# Minibinder design against an archaeal GTP-binding protein

The starting design was a helical minibinder of 70 residues that lay with its second, third and fourth helices against the target, a GTP-binding protein from Archaea.

Target sequence: MKMKVCLVGEAAVGKTSLIRRFVLDDFDDKYIQTLGTKVSKKEILTQATDGTGELRIDMTIWDIMGQKGFRELLKEAYFYGAKGILAVCDVTRKRTLDDLDDWIEGVYSVTGRIPIEFLANKVDLEKPELGEEELIQAARAYDSSFHFTSAKSGVNVELAFQSLGERIVKERYARKVVPEE

Starting design: NKDEELFKEIEKYIKKKLPEISQEFLDKMKKKAMKKGGKDVLIAYIILLLSADPYDKKEIKELIKKVEKR

Predicted starting complex, target first:
């Protein structure tokens, strides 16, 4: 099963470091400046919802390069076919959580409503401005969940990506009740 | 004109790789990207092809070379 997910958030929230902790294959880095996005791939293994054993998910992770690198006029192409959103903020900077609304609504304008996982990153740093209460409120507004992550220590990084992949699979199986002829 | 013929050829290939994509979506995206010129249209096409199959790098690399010449 193949799925595209978009990794969104302000520059310097640690998106690239999160990808590096999780993935094996990257698109050639020299083309990032031309395209304004980095695409990475990771295979995720989960349990099939029908009890037939393991399900293989080929997740492509679309890192939308920076506020200044984003080509707003191309957002339809960037977000086309996305099945989920990884929305990343920095726990040391409250504004990075507030900024996610614009990113999420941008994706929704192309895809409609799709699953979101909030990643509250940089929990390894001192003096957090964001805690559980702020993340609960933000996630609840989108009927979503959150994870406190650290790309440095690896805390919850794989869990966050795994959780999104599993939710997308669950939604797709719910839609595939009976194929119609 | 030359660019429109190229765009039509690339769009046929996109529809082959993304059979559910509508012409209305392509036209809307192309109209927006064309405000910056044909280079941004090519970039949008490359991004759509990556959405279909990021592992099919050979054809995507040829299109990236065309963007870099502009």
């Amino acid at each position: 099963m193949k799925m595209k997910v978009c990794l969104v958030g302000e520059a310097a929230v640690g998106k690239t470091s999160l990808i590096r902790r999780f993935v094996l294959d990257d698109f050639d880095d020299k083309y990032i400046q031309t395209l304004g996005t980095k695409v990475s791939k990771k295979e995720i293994l989960t349990q099939a919802t029908d009890g037939t054993g393991e399900l293989r998910i080929d997740m492509t992770i679309w890192d939308i390069m920076g506020q200044k690198g984003f080509r707003e006029l191309l957002k339809e192409a960037y977000f086309y076919g996305a099945k989920g959103i990884l929305a990343v903020c920095d726990v040391t900077r409250k504004r990075t959580l507030d900024d996610l609304d614009d990113w999420i609504e941008g994706v929704y304008s192309v895809t409609g409503r799709i699953p979101i996982e909030f990643l509250a990153n940089k929990v390894d740093l001192e003096k957090p401005e964001l805690g559980e209460e702020e993340l609960i409120q933000a996630a609840r507004a989108y009927d979503s969940s959150f994870h406190f992550t650290s790309a440095k220590s690896g805390v919850n990084v794989e869990l966050a990506f795994q959780s999104l992949g599993e939710r997308i699979v669950k939604e797709r199986y719910a839609r595939k009740v009976v194929p119609e002829e | 004109n030359k660019d429109e013929e190229l765009f039509k050829e690339i769009e046929k290939y996109i529809k082959k790789k993304l059979p559910e994509i509508s012409q209305e979506f392509l036209d809307k995206m192309k109209k927006k990207a064309m405000k910056k010129g044909g280079k941004d249209v090519l970039i949008a096409y490359i991004i759509l092809l990556l959405s279909a199959d990021p592992y099919d790098k050979k054809e995507i690399k040829e299109l990236i070379k065309k963007v870099e010449k502009r």

Binder L18, I21, F25 and L48 gathered around target Y80. On helix 3, I47 rested against target W62, A77 and Y78, and L50 against target F27 and W62. K32 on helix 2 formed a salt bridge with target E76, while helix 4 reached target F27 and Y31. All structures and effects on binding described here were computed predictions, not measurements.

1. L18->Y put a larger, aromatic side chain in place of a loop leucine that touched target Y80. Predicted binding was far weaker than for the starting design, which remained the baseline. The variant could not be placed reliably on the target, possibly because a tyrosine crowded the cluster around Y80.

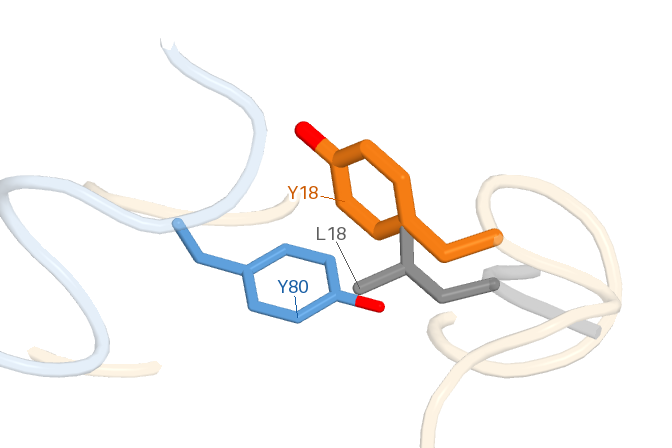
L18->Y beside target Y80, with the old side chain in gray, the new one in orange and the target in blue. The close-ups each come from a single predicted structure, whose polar contacts are dashed; the description keeps to bonds found in a majority of the models.

2. F25->A/L48->M removed a helix 2 ring that lay against target E76, Y80 and V110, and replaced a helix 3 leucine that met target A77 and Y80. The pair came out far behind in the prediction. No dependable binding position emerged. Losing the ring probably left a hollow, although neither change was tested alone.

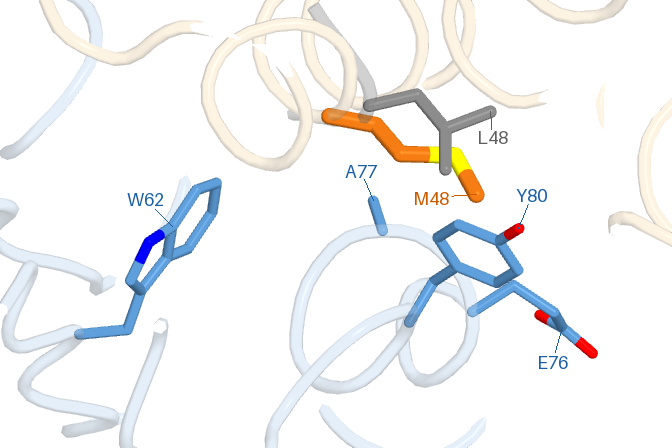
L48->M with target W62, E76, A77 and Y80.

3. L48->E exchanged the same leucine, next to target A77 and Y80, for an acid. The modelled interface deteriorated sharply. The binder's placement became uncertain, presumably because a carboxylate is costly to bury among nonpolar groups.

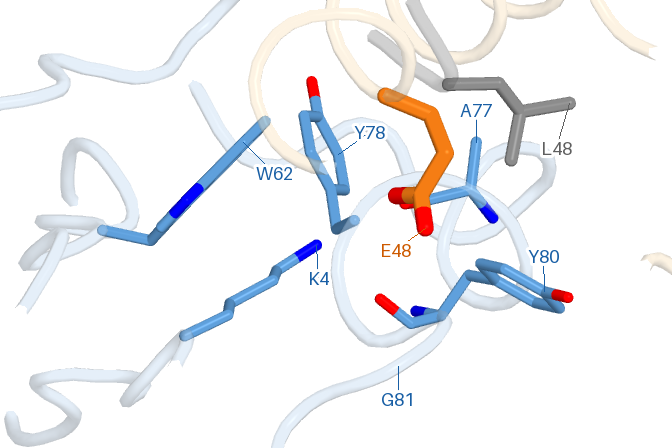
L48->E, laid onto the earlier design's pose, with target K4, W62, A77, Y78 and Y80.

4. V67->Y enlarged a helix 4 residue that only grazed target T34. Predicted affinity was lower. The tyrosine found no lasting partner on the target, and the contacts did little to explain the decline.

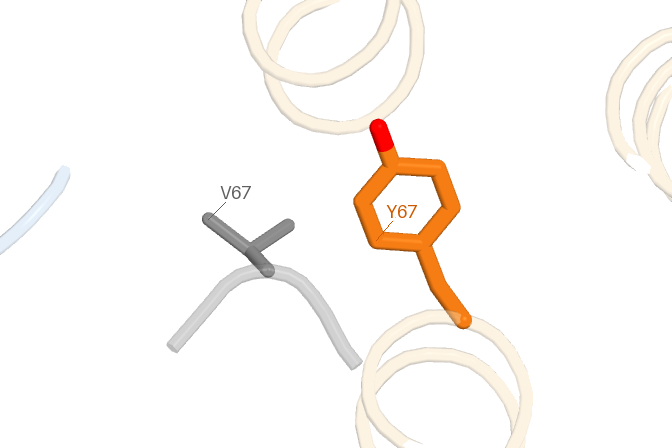
V67->Y, with the old binder laid onto the new pose and no target residue near enough to draw.

5. K65->E reversed the charge of a helix 4 residue that had no consistent contact with the target. The variant came out about level in the prediction and was not kept. E65 brushed target Y31, and binder E68 gained a hydrogen bond to target T34, but these peripheral contacts apparently mattered little.

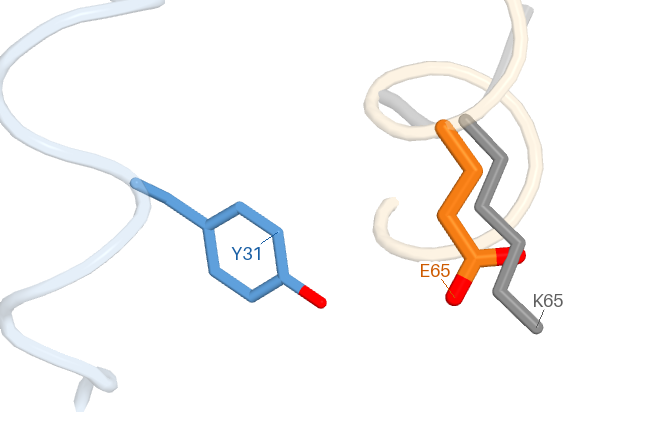
K65->E with target Y31.

6. K32->R/I46->A replaced the lysine paired with target E76 and shortened a helix 3 isoleucine resting on target L35. The modelled interface improved, and this variant became the baseline. R32 kept the salt bridge and also lay along target L73 and K75, despite the latter's positive charge. A46 hardly reached target L35, but binder I64 now met both T34 and L35 of the target. Binder S51 lost its hydrogen bond to target K4. Arginine's longer reach may have helped, though the two changes were not separated.

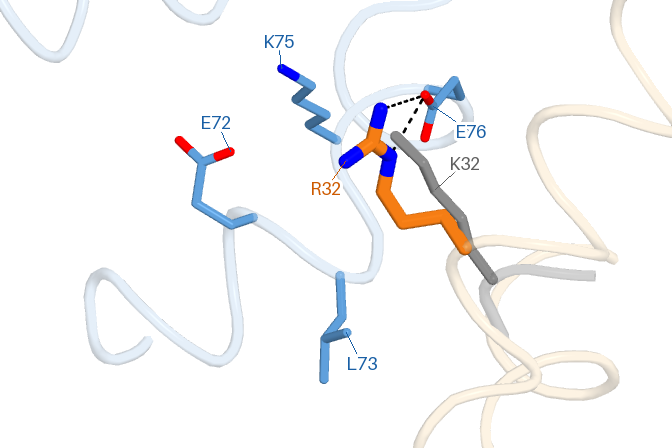
K32->R with target E72, L73, K75 and E76.

7. D40->A/R70->M removed a helix 3 acid that skimmed target F70, L73 and L74, and replaced the binder's last residue, which had no regular target partner. The variant was predicted to bind better, and both changes were carried forward. A40 only grazed target L74, and M70 made no lasting contact. Taking a charge away from a hydrophobic patch was a plausible benefit, but neither change could be credited individually.

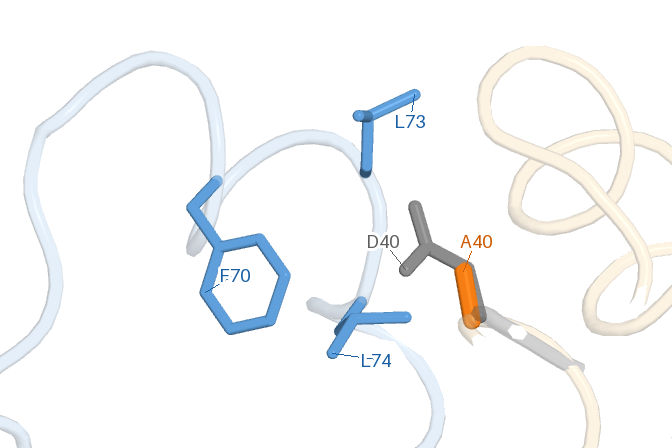
D40->A with target F70, L73 and L74.

8. F25->E put an acid in place of the ring that contacted target E76, Y80 and V110. Predicted affinity was much lower, and no reliable arrangement of the complex was found. Glutamate probably both removed nonpolar packing and brought a repelling charge near target E76.

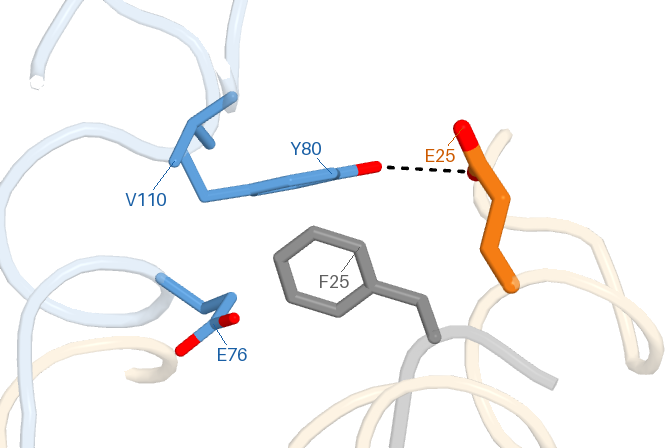
F25->E with target E76, Y80 and V110.

9. R32->N shortened and neutralized the arginine, which in this comparison formed salt bridges with target E72 and E76 and lay against L73 and K75. The variant fell far behind the baseline in the prediction. N32 scarcely reached target E76, and the binder shifted, with its M29 leaving target E76 and A77 and its F25 leaving target V110. The long, positive side chain seemed to have held helix 2 in place.

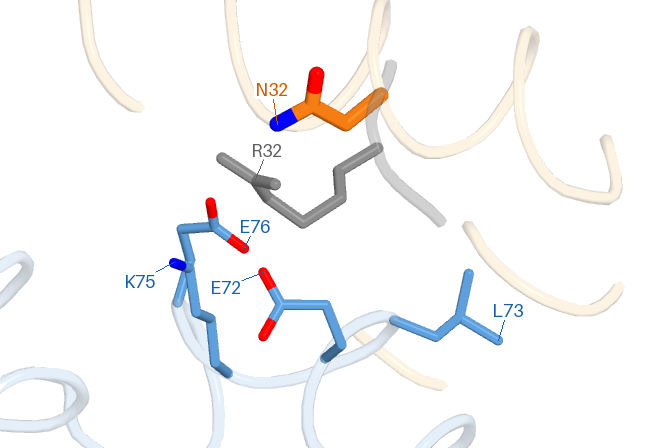
R32->N with target E72, L73, K75 and E76.

10. Y55->F took the hydroxyl off a loop tyrosine that touched target F27 and K41. Predicted binding was stronger, and F55 joined the baseline. The ring stayed on target F27 and left K41. Binder L50 picked up contact with F27 too, and binder D53 formed a salt bridge with target K2, while a few contacts elsewhere lapsed. A wholly nonpolar ring may have let the loop settle more favorably.

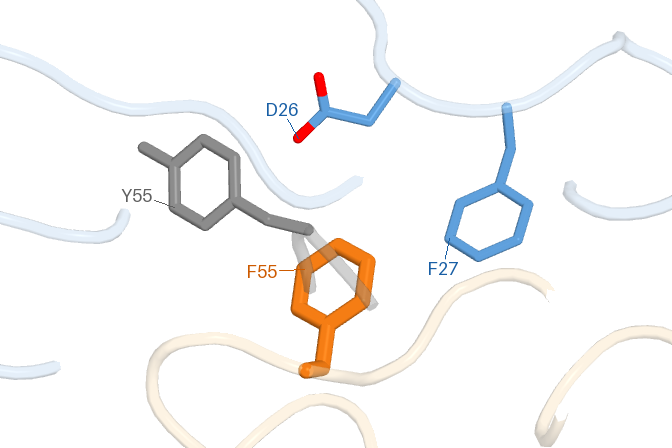
Y55->F with target D26 and F27, the old binder laid onto the new pose.

11. F25->L/K61->Q put a smaller hydrophobic residue at the site facing target E76, Y80 and V110, and replaced a helix 4 lysine lying on target F27 and Y31. The modelled interface deteriorated greatly. L25 retained only target Y80, and Q61 just brushed target Y31. Leucine may have been too small to stand in for the ring, though the change at 61 could also have contributed.

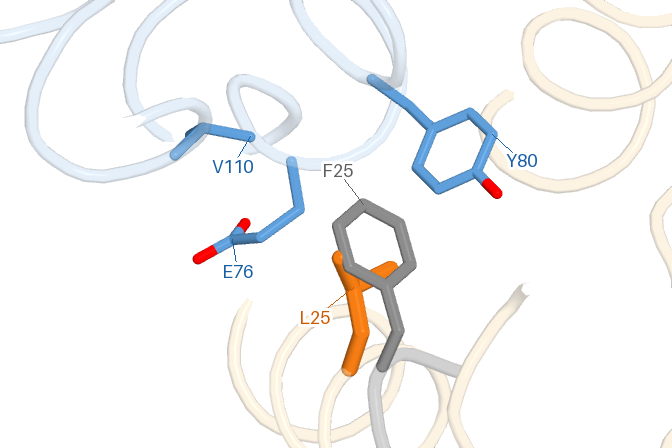
F25->L with target E76, Y80 and V110.

12. D53->N swapped the loop aspartate paired with target K2 for a neutral residue of similar shape. The variant was predicted to bind worse. N53 had no persistent target contact, and binder K57 and K61 came away from target F27. Although binder S51 regained its hydrogen bond to target K4, the charge pair appeared to be worth more.

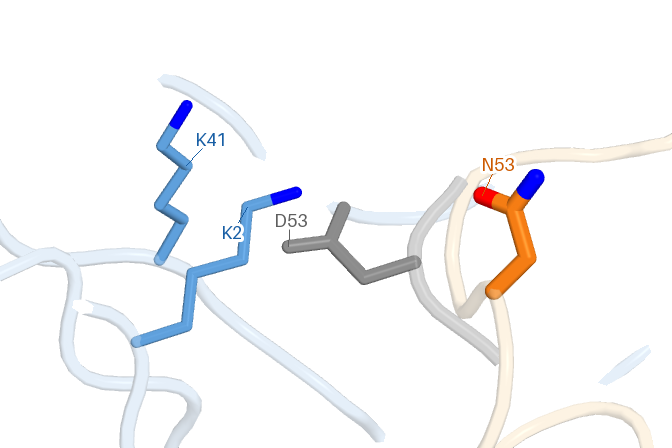
D53->N with target K2 and K41.

13. S51->N/F55->Y enlarged a helix 3 serine next to target Y80 and restored the hydroxyl to the ring on target F27. This combination came out behind in the prediction. N51 made a hydrogen bond to target K4 and touched W62 and Y80, but Y55 moved to target K41, and binder D53 lost its salt bridge to target K2. The tyrosine probably undid the loop arrangement of variant 10, and the effect of N51 itself remained unknown.

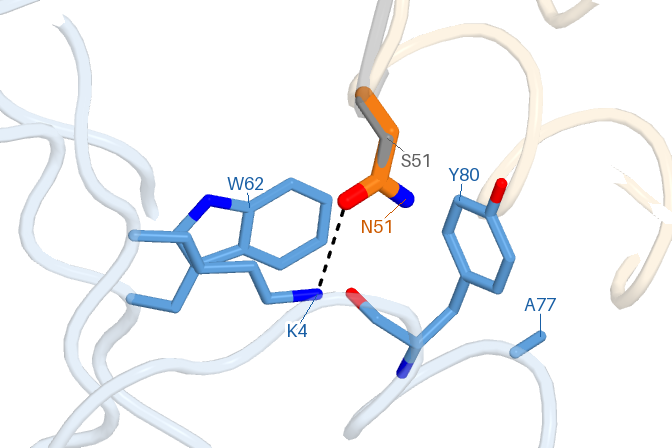
S51->N with target K4, W62, A77 and Y80.

14. R32->L/F55->H replaced the arginine spanning target L73, K75 and E76, and put a more polar ring at the position facing target F27. Predicted binding was much weaker. L32 touched only target L73. H55 stayed on target F27, yet the link from binder D53 to target K2 disappeared. Losing two salt bridges was a likely cause, with each change's share unresolved.

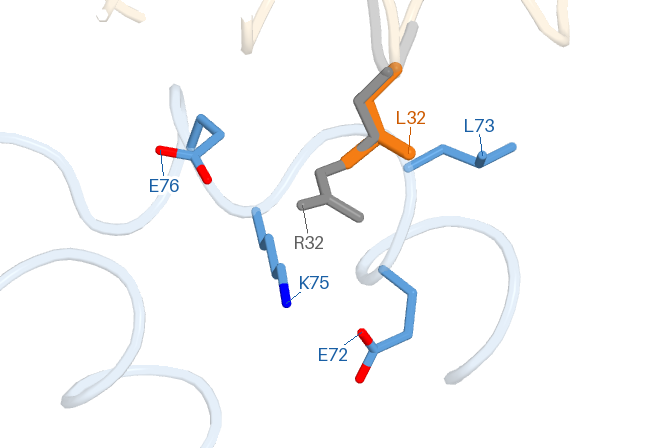
R32->L with target E72, L73, K75 and E76.

15. I21->K/L48->F introduced a charge at a loop position touching target Y80 and a bulkier side chain at the position against target A77 and Y80. Predicted affinity was far lower. The binder had no trustworthy placement, so there were no new contacts to interpret. Charge, crowding or both may have disrupted the hydrophobic cluster.

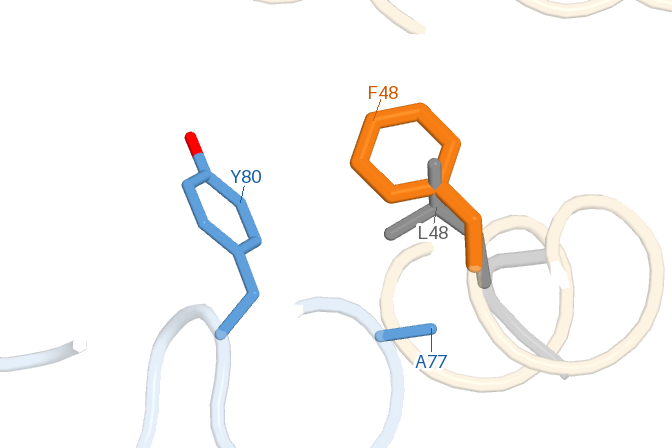
L48->F with target A77 and Y80.

16. I21->L/I64->R altered the branching of the loop residue on target Y80 and put a charge in place of the helix 4 isoleucine on target Y31, T34 and L35. The variant was predicted to bind far worse. Neither new side chain held on to the target, the binder shifted, and its L18 also left target Y80. Either change could have loosened a nonpolar anchor.

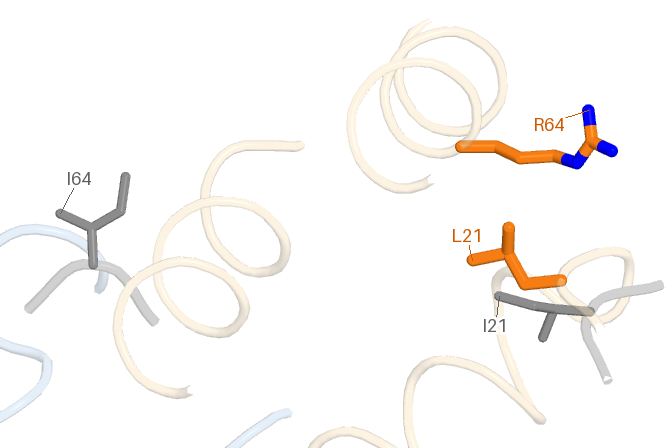
I21->L/I64->R, with the old binder laid onto the new pose and no target residue near enough to draw.

The best design was variant 10, carrying K32->R/D40->A/I46->A/Y55->F/R70->M. It came out far ahead of the starting design in the prediction, with a confidently modelled interface.

Final design: NKDEELFKEIEKYIKKKLPEISQEFLDKMKKRAMKKGGKAVLIAYAILLLSADPFDKKEIKELIKKVEKM

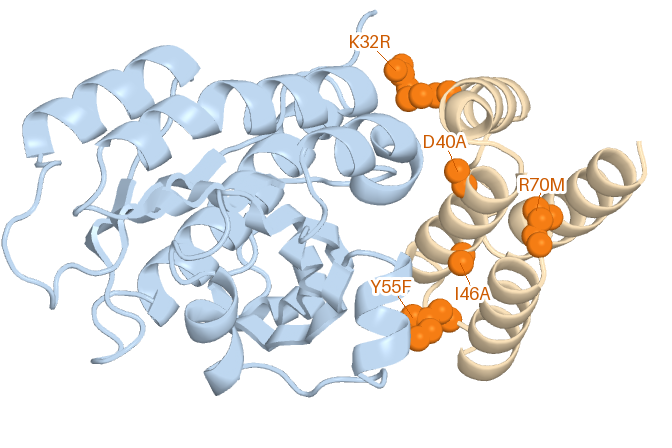
The whole final complex, with the target in pale blue, the binder in pale orange and the side chains that differ from the start as orange spheres.

The predictions favored a closely fitted hydrophobic center, with binder L18, I21, F25 and L48 around target Y80, flanked by I47 and L50 (never varied) on target W62. They preferred a long, positive side chain at binder position 32 for target E76, an acid at 53 for target K2, and phenylalanine at 55 against target F27. Less certainly, because these were only changed in pairs, they favored alanines at 40 and 46, lysine at 61, and isoleucine at 64 against target Y31, T34 and L35. They disfavored adding charge or altering side-chain size in the cluster around target Y80, giving up the salt bridge at binder position 32 or 53, and placing a more polar ring at 55.